Binder replacements against an archaeal archease domain

The target is an archease domain-containing protein from Archaea, and the binder is an 82-residue minibinder that meets it with two helices.

Target sequence: MHRFLEHKADVLFEATGESFEDALEEAAQALFETMADVSRVKSGERVVVEACAPNMRELAVFVLEDLLSESDANNLFFNAFKVASFEKENGEFVLKGVASGSRRRSEAGKTDVKAVTHHESEVKKTGAGYRITILLDV

Starting binder: GEVEERKRELRERLVRIVRAALAPARKPYYYYVRRLLDVDDDGEDARKRRALFAERIARAEERFERYRAIFRSVAAELEALQ

Folding the sequences together gives this model.
Amino acid sequence: MHRFLEHKADVLFEATGESFEDALEEAAQALFETMADVSRVKSGERVVVEACAPNMRELAVFVLEDLLSESDANNLFFNAFKVASFEKENGEFVLKGVASGSRRRSEAGKTDVKAVTHHESEVKKTGAGYRITILLDV
Amino acid sequence: GEVEERKRELRERLVRIVRAALAPARKPYYYYVRRLLDVDDDGEDARKRRALFAERIARAEERFERYRAIFRSVAAELEALQ
Repeated sequence: MHRFLEHKADVLFEATGESFEDALEEAAQALFETMADVSRVKSGERVVVEACAPNMRELAVFVLEDLLSESDANNLFFNAFKVASFEKENGEFVLKGVASGSRRRSEAGKTDVKAVTHHESEVKKTGAGYRITILLDV
Repeated sequence: GEVEERKRELRERLVRIVRAALAPARKPYYYYVRRLLDVDDDGEDARKRRALFAERIARAEERFERYRAIFRSVAAELEALQ
């Protein structure tokens, strides 16, 4: 005899934009909104993120992983991410961006995100721009 | 009480800091190191690639040191409550 049990579901989201940068900014927003009520997060702190990767999919995951890590390590919640530069250099996609937020207040917190996973991640060029799919481990 | 609640909060913070520190060391850092080791010629393109990866490695190491410093500060606060 065996029986399947209910298990906590991970968070899967889809983000879109006219450019990869726009879609990535929206993907970061989805991450922030998973972690916190962003309407309660002020913009007093800034964190710079820099990454490079061989393709857009891994770059998106690396950037979101860095944002999660900075949020956890510095005890911050973010409310916005803005791409400052995005280039293809020497066979690599290279990105710099800035996240804005403030020191965590417990009443703003929602879901503890353990990781941004490569599993189920996807970046697709669409007719209207780009679509980024991300699975968060919660 | 209030002291025990603060201890629990600090312990939870320490776990999150460790989790944060391990993420950069696993994926982006390994990628940058592997790419640096794979560059095998000495042209100008190769020098630029090596410089890019070396810079990213240095930034990842600086981030690890920052997270380590934060960990020590939170740990010291927790120890002071013991």

The target's site includes an acidic helical face from Phe62 to Asn74, strand and loop residues around Glu50, Cys52, Pro54 and Glu92, and a patch at Asp112 to Lys114. Every structure and every verdict on binding here comes from computation, not measurement. Each step is compared with the working design, the best binder up to that point.

The predicted consequence of Y67H is preserved binding. In the binder's second helix, Tyr67 lies against target Ser69, Glu70 and Ala73 and hydrogen bonds to Glu70, including its backbone. Histidine gives up the backbone bond and Ser69 but still bonds to Glu70 and touches Ala73, which apparently suffices. The starting binder remains the working design.

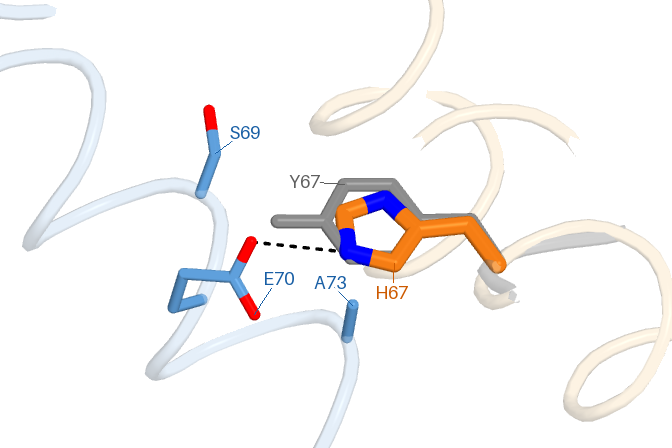
Y67H, with the old side chain in gray, the new one in orange, and target Ser69, Glu70 and Ala73 in blue. Each close-up shows one of several predicted models, with close polar atoms joined by dashes; the text counts only contacts that most of the models share.

Variant D45H/Y67H behaves as a compromised binder in the model. Binder Asp45, in the second helix, has no steady contact, whereas His45 touches target Asn90; His67 again bonds to Glu70. Since Y67H alone is neutral, suspicion falls on D45H or the pairing, though the contacts do not explain the loss. The pair is dropped.

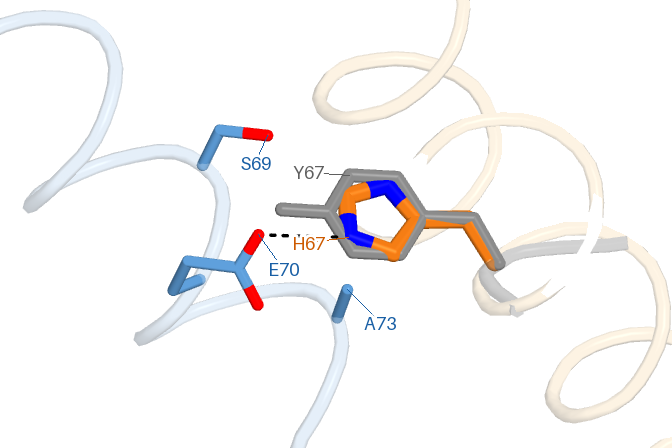
Y67H beside target Ser69, Glu70 and Ala73.

The thing to know about A20S is that it strengthens the predicted interaction. Binder Ala20, in the first helix, rests on target Ser69 and Ala73. Serine keeps the backbone hydrogen bond to Ser69, shifts its packing to Leu68 and adds a hydrogen bond to Asp72, which also gains a salt bridge from binder Arg16. A small hydroxyl serving this carboxylate plausibly outweighs some contacts lost at binder Pro28 and Tyr31. A20S enters the working design.

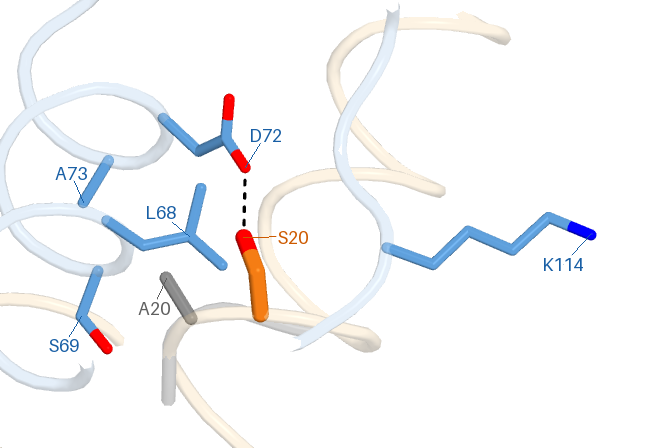
A20S among target Leu68, Ser69, Asp72, Ala73 and Lys114.

For R19L/A21M, the predicted call is sharply reduced binding. In the first helix, Arg19 forms a salt bridge with target Asp112, bonds to the Val113 backbone and leans on Lys114; leucine only grazes Lys114. Met21 spreads beyond alanine's Ser69 contact onto target Asp72 and Ala73, while binder Arg13 and Arg16 lose contacts nearby. Either lost polar bonds or added bulk could be responsible, and neither replacement is kept.

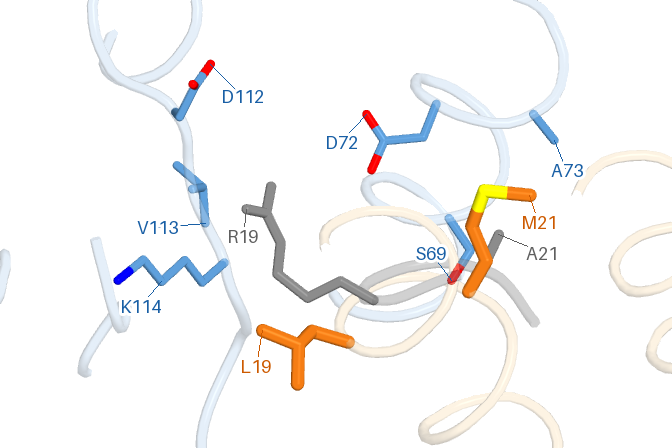
R19L/A21M with target Ser69, Asp72, Ala73, Asp112, Val113 and Lys114.

Y31M has little consequence for predicted binding. Binder Tyr31, in the first helix, covers target Pro54 and Phe62, while methionine reaches only Phe62. A flexible nonpolar chain seems an adequate substitute on this hydrophobic patch, but the working design keeps tyrosine.

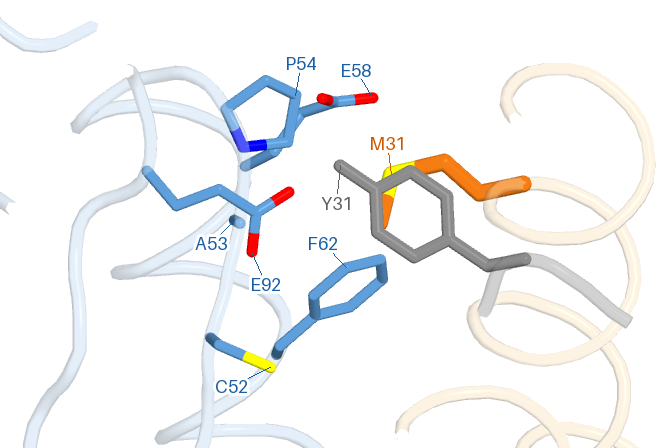
Y31M near target Pro54 and Phe62.

Variant R19I is modelled as equivalent to the working design and is not adopted. Isoleucine retains the contact with target Lys114 but loses arginine's bonds to Asp112 and Val113. Those bonds therefore look dispensable, which shifts suspicion for the R19L/A21M result toward Met21, although leucine and isoleucine need not fit alike.

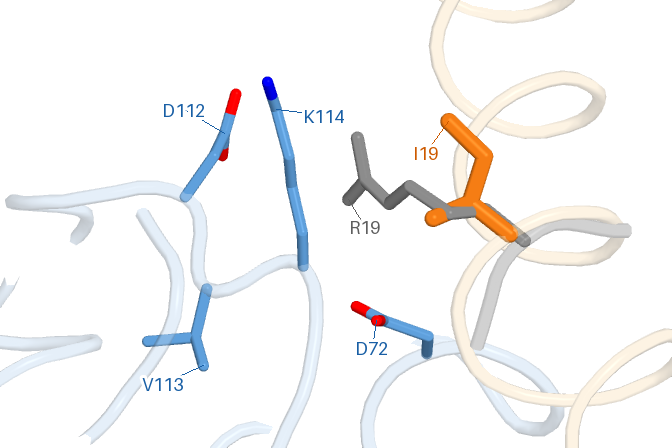
R19I facing target Asp112, Val113 and Lys114.

R35M/F53H weakens the predicted interaction and is set aside. Binder Arg35, in the first helix, forms a salt bridge with target Glu92, and Phe53, in the second, packs against the same glutamate. Both new side chains scarcely reach it, and binder Tyr32 loses its bond to the target's Cys52 backbone. Binder Arg56 picks up Glu92, apparently without making good the loss. The two replacements cannot be judged separately.

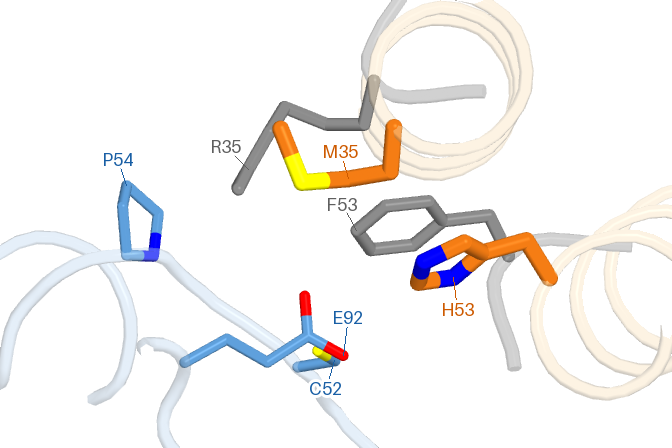
R35M/F53H with target Cys52, Pro54 and Glu92.

The prediction for A21S/K48E is essentially no change, so neither is kept. Binder Ser21 preserves alanine's contact with target Ser69 and adds hydrogen bonds to the Ser69 and Ala73 backbones. Position 48, in the second helix, only brushes target Asn90 with either charge. A small polar residue seems to fit at 21, though extra hydrogen bonds do not guarantee a gain.

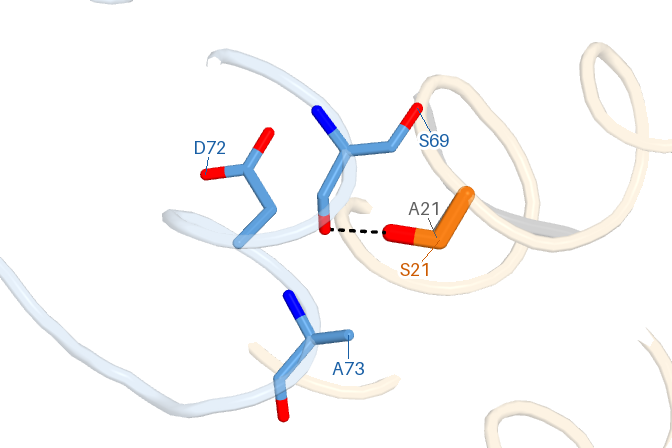
A21S beside target Ser69, Asp72 and Ala73.

The expected consequence of Y31F/R59H is strengthened binding. Binder Phe31 covers target Pro54 and Phe62 as tyrosine does, without a hydroxyl to accommodate. In the second helix, His59 gives up arginine's salt bridge and hardly meets target Glu50. Binder Arg35 gains packing on Pro54, and Leu52 on target Cys52. Better nonpolar packing may explain the gain, but neither replacement can claim it alone. Both join the working design.

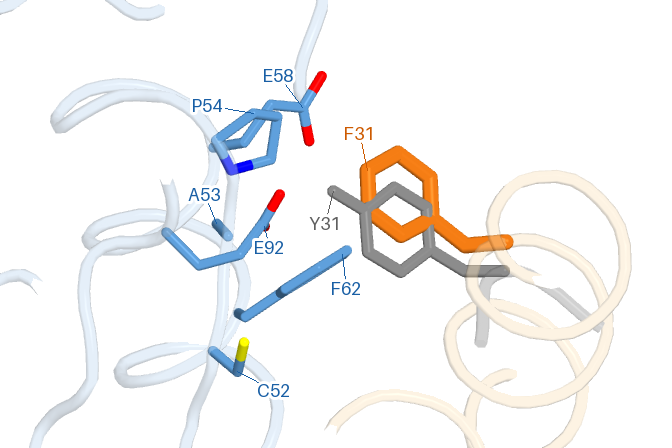
Y31F near target Pro54, Phe62 and Glu92.

Variant Y32H comes out as an equivalent binder in the prediction. Like tyrosine at this first-helix position, histidine packs against target Cys52 and hydrogen bonds to its backbone. Either polar ring appears able to serve the strand, and Tyr32 stays.

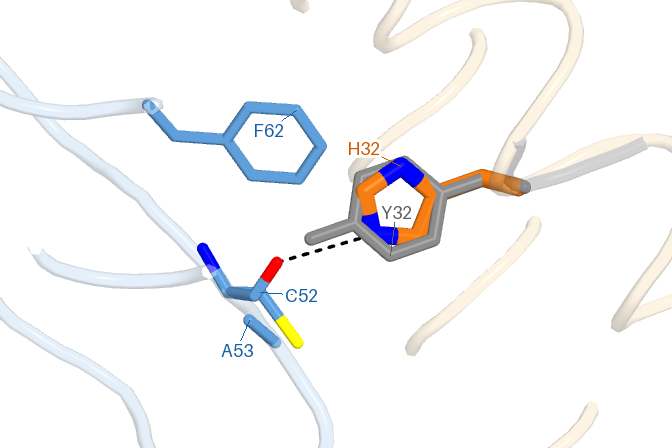
Y32H with target Cys52, Ala53 and Phe62.

I17T/Y67H greatly weakens the modelled interaction and is discarded. Binder Ile17, in the first helix, only skims target Asp72 and Ala73, while threonine settles against Ala73. His67 keeps the hydrogen bond to target Glu70 but loses packing on it. These small changes do not explain so large a drop. Y67H is neutral in the starting binder, so Thr17 is suspect, perhaps because isoleucine supports the binder's own fold.

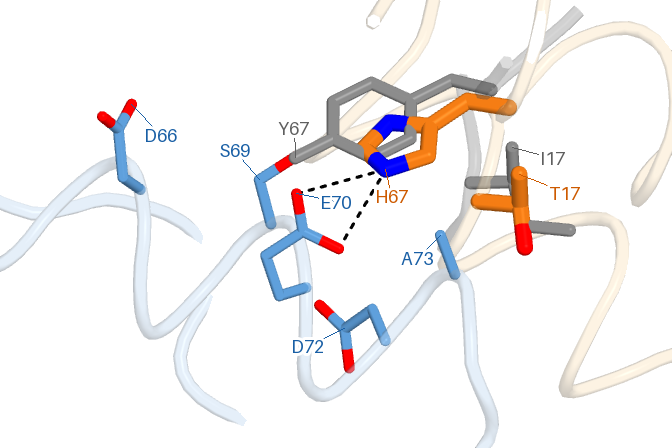
I17T/Y67H along target Ser69, Glu70, Asp72 and Ala73.

For R13V/R56L, the predicted call is a severe loss of binding, and the model cannot place the binder reliably. In the working design, first-helix Arg13 bonds to the target's Ala73 backbone and touches Asn75, while second-helix Arg56 grips target Glu50 through a salt bridge and a backbone bond. Nonpolar side chains can supply none of these bonds, but which loss matters more is unresolved. Both arginines stay.

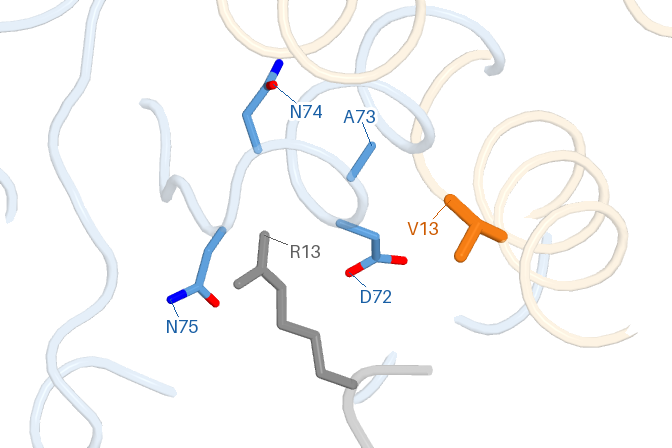
R13V laid onto the earlier design's pose, near target Ala73 and Asn75.

The net consequence of R16K/L52F is preserved binding in the model. Binder Lys16 still touches target Asp72 but lacks arginine's salt bridge. In the second helix, Phe52 extends leucine's contacts with target Cys52 and Glu92 to Glu89, Asn90 and Val94, while binder Arg49 loses Asn90 and Glu92. Gains and losses may cancel, and the working design is unchanged.

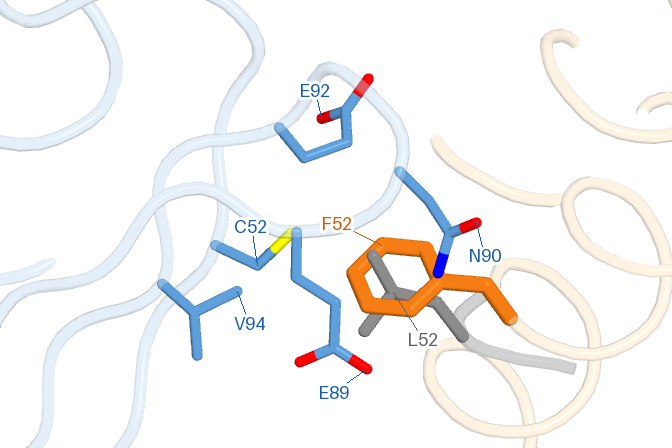
L52F against target Cys52, Glu89, Asn90, Glu92 and Val94.

Variant L52F/R63I is predicted to be a poorer binder and is not kept. Binder Phe52 makes the same broad contacts as before. In the second helix, Arg63 loses its salt bridge to target Asp66, and isoleucine finds no lasting partner. Because L52F is tolerated alongside R16K, the lost charge pair is the likelier cause.

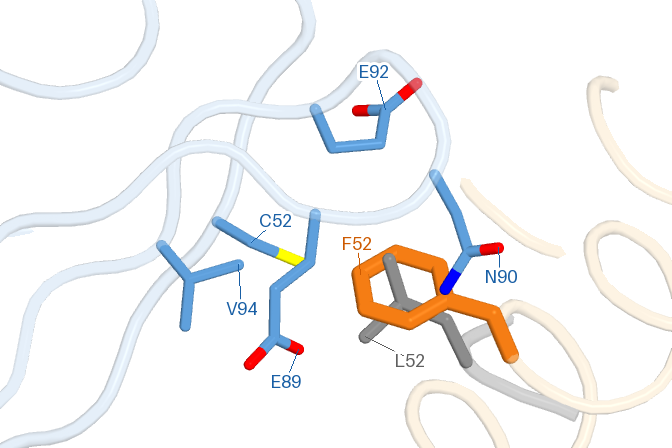
L52F with target Cys52, Glu89, Asn90, Glu92 and Val94.

R35T on its own drastically weakens the predicted interaction, leaving no trustworthy pose. Binder Arg35 lies along target Pro54 and pairs with Glu92, and a short, uncharged threonine is probably unable to do either. Arginine is retained.

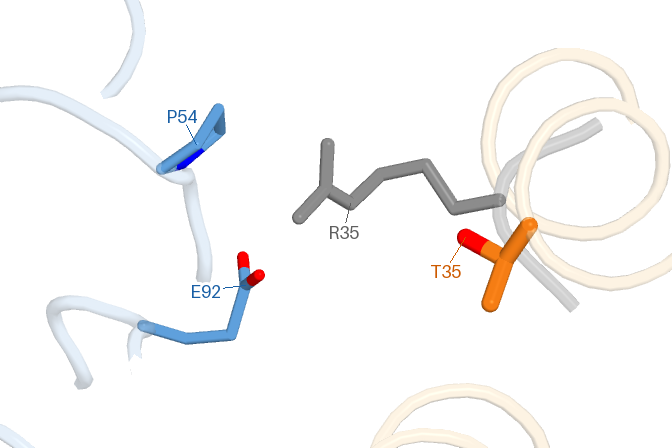
R35T laid onto the earlier design's pose, with target Pro54 and Glu92.

The call on R35K/Y67R is little change in predicted binding, but in a different pose. Binder Lys35 holds neither Pro54 nor Glu92 of the target. Arg67 leaves tyrosine's place by Ser69, Glu70 and Ala73 to contact target Phe62 and form salt bridges with Glu65 and Asp66. The acidic helix may offer an alternative anchorage, so this does not show that lysine can replace Arg35 in the original pose. The pair is not adopted.

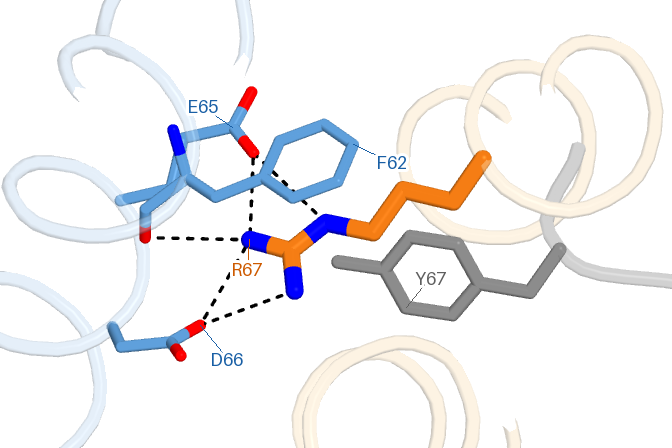
Y67R, with the old binder laid onto the new pose, near target Phe62, Glu65 and Asp66.

The predicted consequence of R63Y is much weaker binding. Tyrosine trades the salt bridge with target Asp66 for simple packing and a hydrogen bond to the Glu50 backbone. The pose shifts, and binder Arg19 and Arg49 lose contacts. Together with L52F/R63I, this suggests that position 63 needs its positive charge, and Arg63 stays.

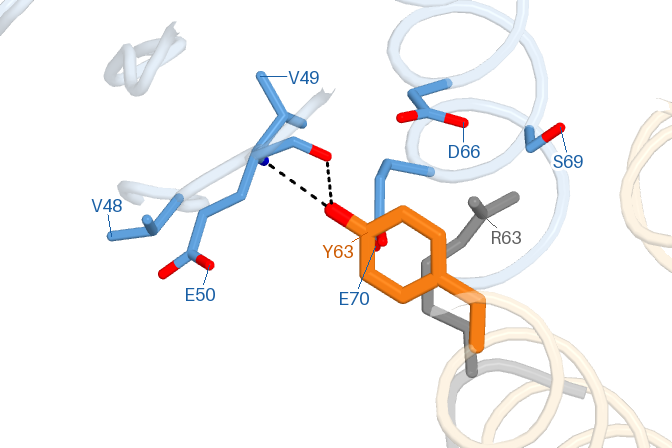
R63Y near target Glu50, Asp66 and Glu70.

The best design overall is A20S/Y31F/R59H, predicted to bind far better than the starting binder, with a confidently modelled interface.

Final binder: GEVEERKRELRERLVRIVRSALAPARKPYYFYVRRLLDVDDDGEDARKRRALFAERIAHAEERFERYRAIFRSVAAELEALQ

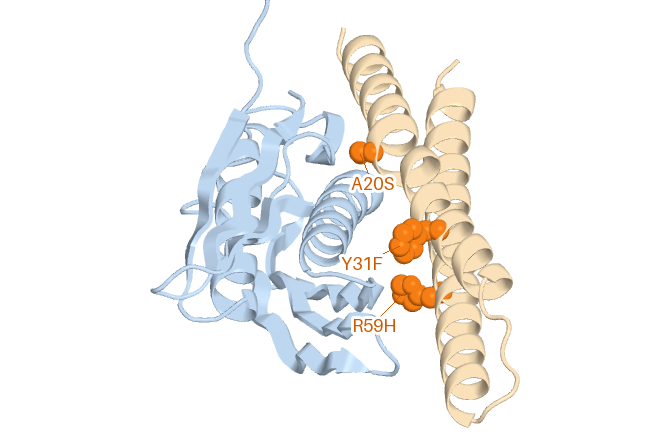
The final complex, with the target in pale blue, the binder in pale orange and the side chains that differ from the start as orange spheres.

Against this target, the predictions favor long, positively charged side chains facing particular carboxylates. The best-supported are binder Arg35 at target Glu92 and binder Arg63 at target Asp66. Binder Arg13 and Arg56 are worth keeping too, though their importance is seen only jointly. Not every salt bridge is needed: position 19 accepts isoleucine, and histidine at 59 is part of an improved pair.

Along the target's helix, the predictions favor small residues, with serine at binder position 20 to bond with target Asp72, and alanine or serine at 21. Binder position 31 suits a hydrophobic side chain over target Pro54 and Phe62, with phenylalanine in the best design. Position 32 takes tyrosine or histidine to reach the target's Cys52 backbone, and position 52 has room for leucine or phenylalanine. Tyrosine at 67 is the safer partner for target Glu70, since histidine is neutral alone but appears in two losing pairs.

The predictions argue against short or uncharged replacements at binder positions 35 and 63, and against removing Arg13 and Arg56 together. More tentatively, because each is seen only in a pair, they disfavor methionine at 21, threonine at 17 and histidine at 45 or 53.